# Designing a minibinder against a HipA domain-containing protein

The starting design is a 66-residue minibinder whose three helices lie against a largely hydrophobic surface of a HipA domain-containing protein from Gammaproteobacteria. All structures and changes in binding here are computed, not measured.

Target sequence: MINRENIFQECNQIVDIASWPVHENFEVFTEGARNKSLRVCPPDSGYDFCLPNHKYLFKEAIKSAKDSSKPRHPDQYWAEVIAFHIGRLMQLEVPPAFIAINSETGEPGSLIEWFTGYTDVEERSSPGGDHMQSMIPDYDREKGRKHNLLDILKFSRAMAIGKRLTHDWREYWGLCLCFDALIGNTDRHQENWRVIWNPDGTARLSPYFDNGTSLGHEIFPPFSSYIRDQNRLNAYVRRGRHHM

Starting binder: MDKEKIRKLVKRLAIAVAKEDQKEAKKVMKELVKEMEKYGLEEGAKALKEFFFVFVDEYKKEMEKR

Binder helix 1 touches target L89, M90 and L182. Helix 2 runs from target L89 and Q91 to the helix bearing G174 and C178. Helix 3 stretches from target L149 and L153, past A181, to the loop around F220. Each candidate makes substitutions in the baseline, the best binder so far.

## Candidate 1

Would Q to K at position 22, L to F at position 41 and L to I at position 48 improve the baseline? Yes, an improvement is predicted, and all three carry forward.

In helix 3, binder L41 meets target L153, whereas the larger F41 also reaches R170, G174 and L177. Position 48 shifts from target C178 and A181 to A181 and L182, and binder A45 loses its packing against target L177. In helix 2, binder K22 keeps target Q91, loses L89 and sits near the like-charged R88. The ring's wider coverage may explain the gain, but no substitution is isolated.

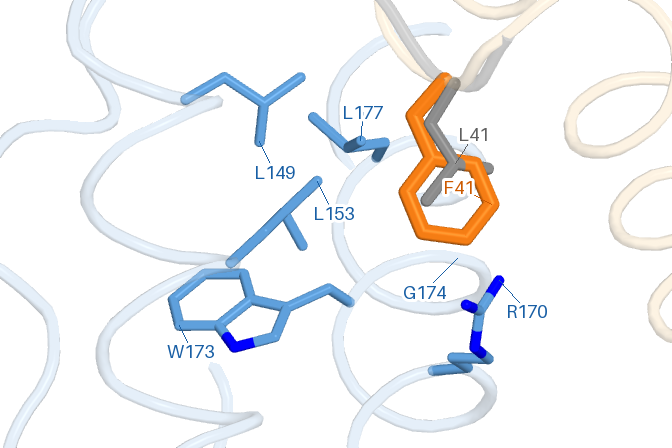
L (gray, overlaid on the new pose) to F (orange) at position 41, with target L153, R170, G174 and L177 in blue. In every panel, a dashed line is a polar contact in that particular model; the description keeps to bonds found in a majority of the models.

## Candidate 2

Does the binder gain or lose affinity with E to D at position 20? It loses a great deal of predicted affinity.

Binder E20, in the loop after helix 1, rests against target L89. Aspartate keeps the charge but is one carbon shorter, so reach may matter. The candidate cannot be placed reliably on the target, leaving its contacts unknown.

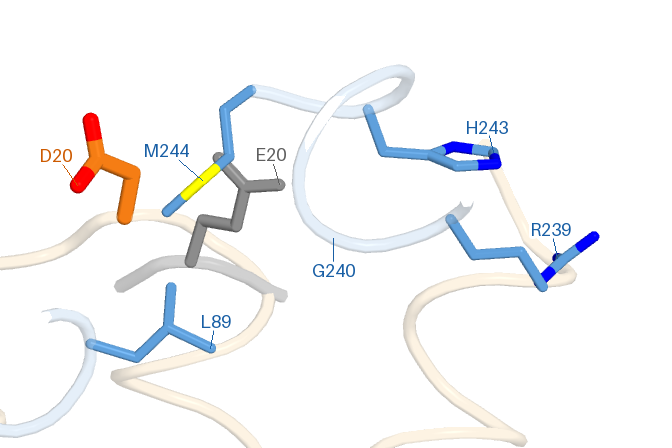
E to D at position 20, with target L89, R239 and H243.

## Candidate 3

Does F to I at position 52 raise, lower or preserve binding? It sharply lowers modelled binding.

Binder F52, in helix 3, lies against target L182, I183, G184, L215 and F223. No dependable complex emerges with isoleucine. Both side chains are hydrophobic, so the shorter, branched shape may fit less well than a flat ring.

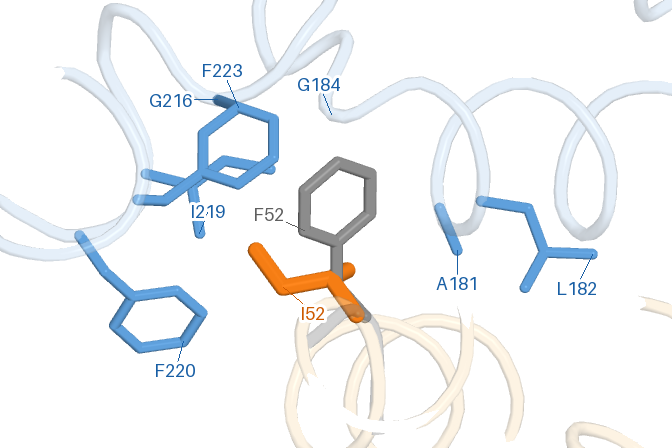
F to I at position 52, overlaid on the baseline pose, with target L182, G184 and F223.

## Candidate 4

Are A to S at position 25, E to K at position 37 and K to I at position 60 tolerated? No, much of the computed affinity is lost.

In helix 2, binder A25 grazes target L89 and M90, and binder E37 grazes target R170. In helix 3, binder K60 meets target Y226 near the like-charged R232. Lysine at 37 might repel target R170, but the candidate's placement is uncertain and any of the substitutions could be responsible.

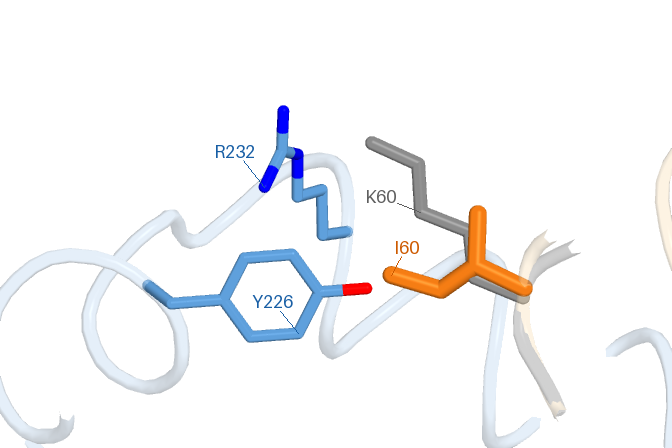
K to I at position 60, overlaid on the baseline pose, with target Y226 and R232.

## Candidate 5

Do K to V at position 49, V to W at position 56 and K to L at position 60 leave affinity intact? No, predicted affinity drops steeply.

Along helix 3, binder K49 contacts target A181, while binder V56 and K60 contact target Y226. Tryptophan may be too bulky here, though there is no trustworthy new pose to show it.

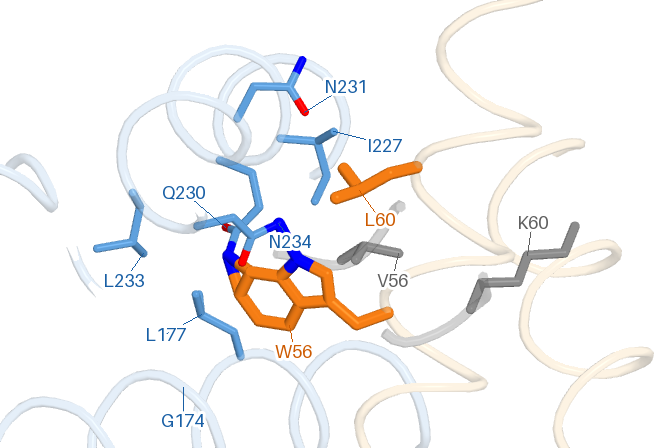
V to W at position 56 and K to L at position 60, with target I227, Q230 and L233.

## Candidate 6

Does the binder bind better with V to W at position 10? No, it is expected to bind far worse.

Binder V10, in helix 1, only brushes target L182. A large indole might crowd the interface or the binder's own helices, but its position is unresolved.

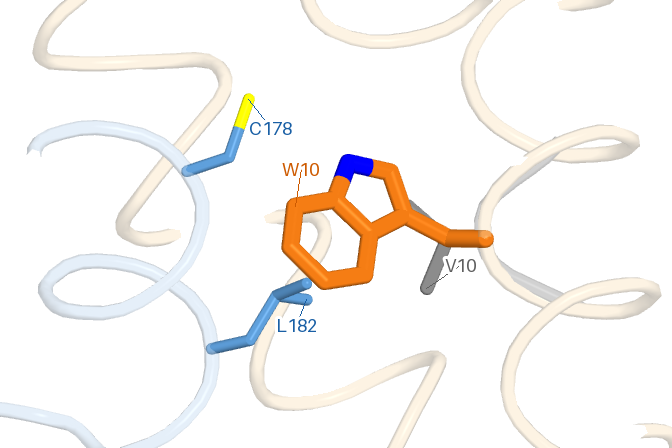
V to W at position 10, overlaid on the baseline pose, with target C178 and L182.

## Candidate 7

Would adopting L to F at position 13, F to Y at position 53 and E to M at position 64 improve the design? No, the prediction is a major setback.

Binder L13, in helix 1, lightly touches target M90 and L182. In helix 3, binder F53 meets target P222, and binder E64 has no lasting contact. Extra bulk at 13 or a hydroxyl at 53 could disturb packing, but the new complex is too uncertain to tell.

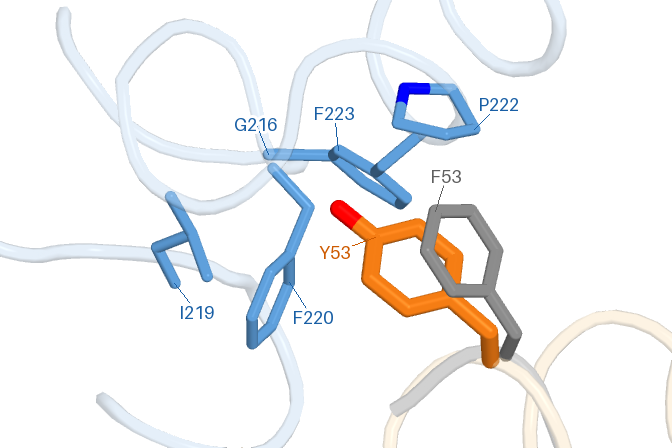
F to Y at position 53, overlaid on the baseline pose, with target F220, P222 and F223.

## Candidate 8

Is affinity gained or lost with E to A at position 20, Y to W at position 59 and R to H at position 66? A large loss is computed.

Binder E20 touches target L89, while binder Y59 in helix 3 and R66 at the chain's end have no stable target partner. The candidate finds no convincing placement. Alanine, like aspartate, shortens position 20, which is one possible cause.

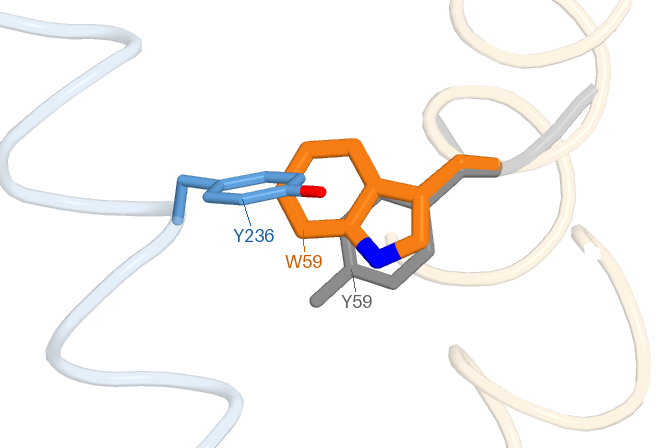
Y to W at position 59, overlaid on the baseline pose, with target Y236.

## Candidate 9

Is binding raised, lowered or preserved by F to H at position 52? Predicted binding is greatly raised, and H52 joins the baseline.

Phenylalanine spreads across target L182, I183, G184, L215 and F223. Histidine packs more narrowly, against target I183, and hydrogen-bonds to the backbone of L182. A flat, polar ring plausibly satisfies a backbone group that phenylalanine only covers. Elsewhere, binder L13 settles against target L182 and binder K22 against target L89, while binder K49 leaves target A181.

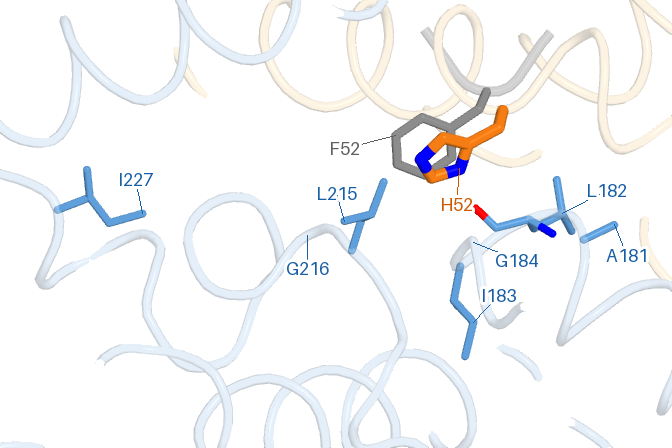
F to H at position 52, with target L182, I183 and G184.

## Candidate 10

Does the binder tolerate L to R at position 32, E to A at position 37 and F to L at position 53? No, modelled affinity falls heavily.

In helix 2, binder L32 skims target C178 and L182, and binder E37 now forms a salt bridge with target R170. Binder F53 has no persistent contact. Alanine cannot keep that bridge, and arginine brings charge near a hydrophobic patch. Either could hurt, although no reliable pose confirms this.

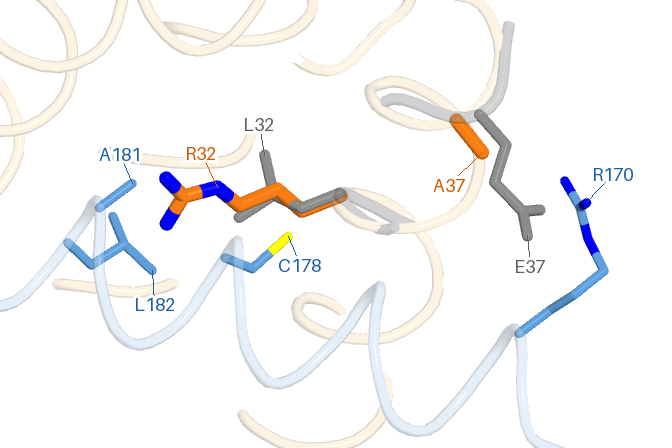
L to R at position 32 and E to A at position 37, overlaid on the baseline pose, with target R170, C178 and L182.

## Candidate 11

Does affinity stay intact with E to Q at position 20, K to F at position 26 and F to L at position 53? Yes, predicted affinity is about the same, and the baseline is kept.

Binder Q20 still touches target L89, binder F26 in helix 2 keeps target Q91, and position 53 remains unengaged. Binder M29 adds target F179, and binder K30 gains a salt bridge with target E171. Glutamine has glutamate's length without its charge, suggesting that reach matters more at 20, though the added contacts could mask a cost.

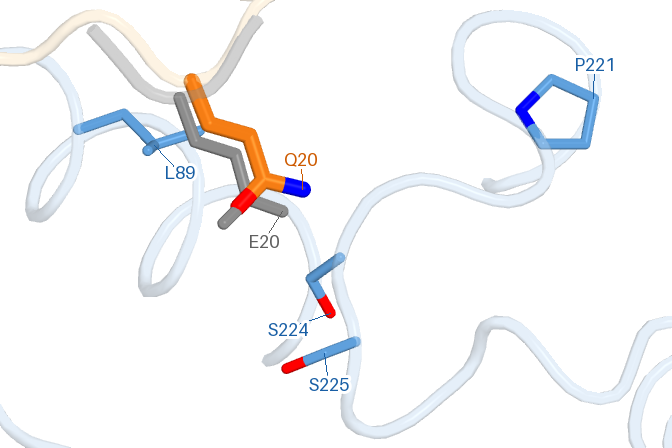
E to Q at position 20, with target L89, P221 and S224.

## Candidate 12

Is binding better with M to L at position 29, E to K at position 37 and F to I at position 55? No, it is computed to be much worse.

Binder M29, in helix 2, nestles among target M90, L175, C178 and L182. Binder F55, in helix 3, covers target M90, L182 and F220. Shorter, branched replacements may fill this region poorly, and lysine reverses the charge that pairs with target R170. Both ideas are inferences, as the new arrangement is unsettled.

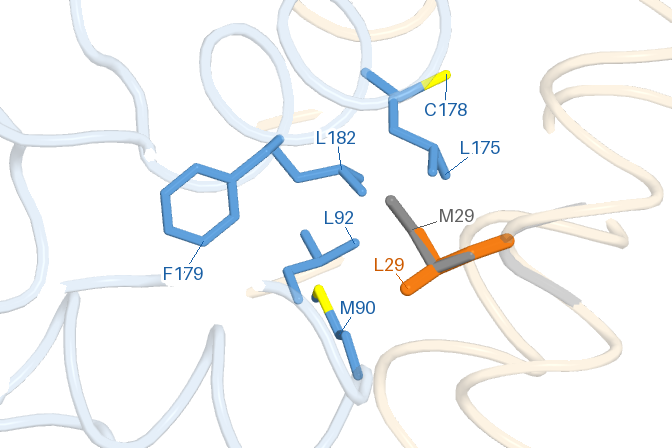
M to L at position 29, overlaid on the baseline pose, with target M90, L175, C178 and L182.

## Candidate 13

Would switching to a binder with K to I at position 26, E to D at position 42 and F to Y at position 55 be an improvement? No, a severe setback is expected.

Binder K26 leans on target Q91, binder E42 in helix 3 just reaches target L149, and binder F55 sits among target M90, L182 and F220. Burying a tyrosine hydroxyl there could be costly, but without a credible pose the cause stays open.

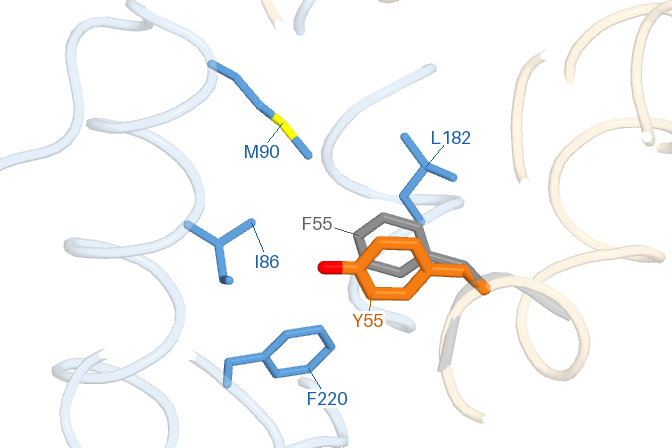
F to Y at position 55, overlaid on the baseline pose, with target M90, L182 and F220.

## Candidate 14

Does the binder gain or lose affinity with K to R at position 30, A to P at position 45 and H to F at position 52? It loses much of its predicted affinity.

Binder F52 contacts target L182, I183, E218 and I219 but lacks histidine's backbone hydrogen bond. Binder P45 meets target L177 more closely than alanine does, yet proline may distort helix 3. Position 30, in helix 2, gives up its faint touch on target E171. Binder K22 also loses target L89 and a backbone hydrogen bond to Q91, and binder F41 loses target R170. The result agrees with candidate 9, though the other substitutions may contribute.

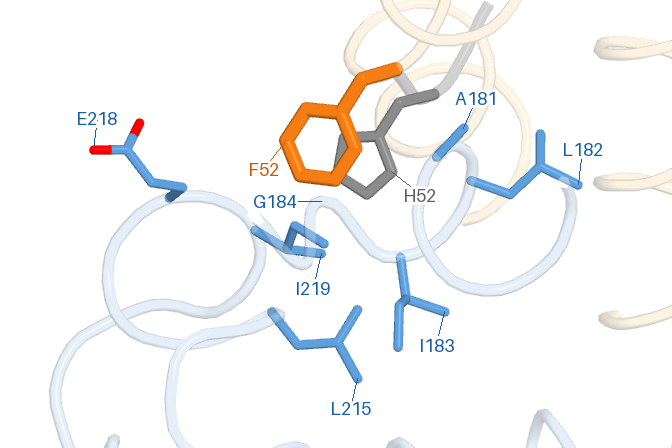
H to F at position 52, with target L182, I183, E218 and I219.

## Candidate 15

Do E to G at position 37, F to E at position 41 and H to Q at position 52 raise, lower or preserve binding? They lower predicted binding.

Binder Q52 keeps the hydrogen bond to the target L182 backbone and packs against L182 instead of I183. Binder G37 loses the salt bridge to target R170. Binder E41 retains target L177 but sheds L153, R170 and G174, and binder L13 loses target L182. The hydrogen bond alone apparently cannot offset these combined changes.

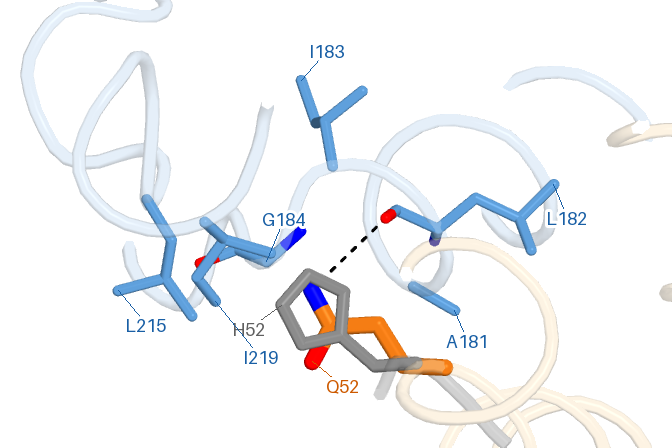
H to Q at position 52, with target L182, I183 and G184.

## What does this target want from a binder?

The best design is candidate 9, predicted to bind far better than the start, with a confidently modelled interface. It carries K22, F41, I48 and H52.

Final binder: MDKEKIRKLVKRLAIAVAKEDKKEAKKVMKELVKEMEKYGFEEGAKAIKEFHFVFVDEYKKEMEKR

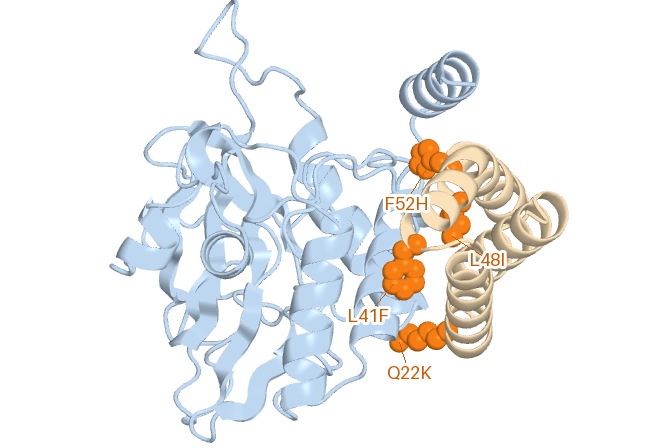
The final complex, with the target pale blue, the binder pale orange and the substituted side chains at 22, 41, 48 and 52 as orange spheres.

The predictions favor hydrophobic cover over target M90 and the stretch from G174 to L182, supplied by binder L13, V17, M29, V33, M36, F41, I48 and F55. Binder V56 and Y59 extend it to target I219 and F220. The clearest preference is for histidine at binder position 52, where it can hydrogen-bond to the target backbone. With less certainty, since the evidence comes from combined substitutions, they favor an aromatic ring at 41, an acid at 37 facing target R170, and keeping M29 and F55 in the binder.

At binder position 20, the predictions favor a side chain as long as glutamate or glutamine. They argue directly against aspartate at 20, tryptophan at 10 and isoleucine at 52, and more tentatively against charge at 32 or 41 and proline within helix 3.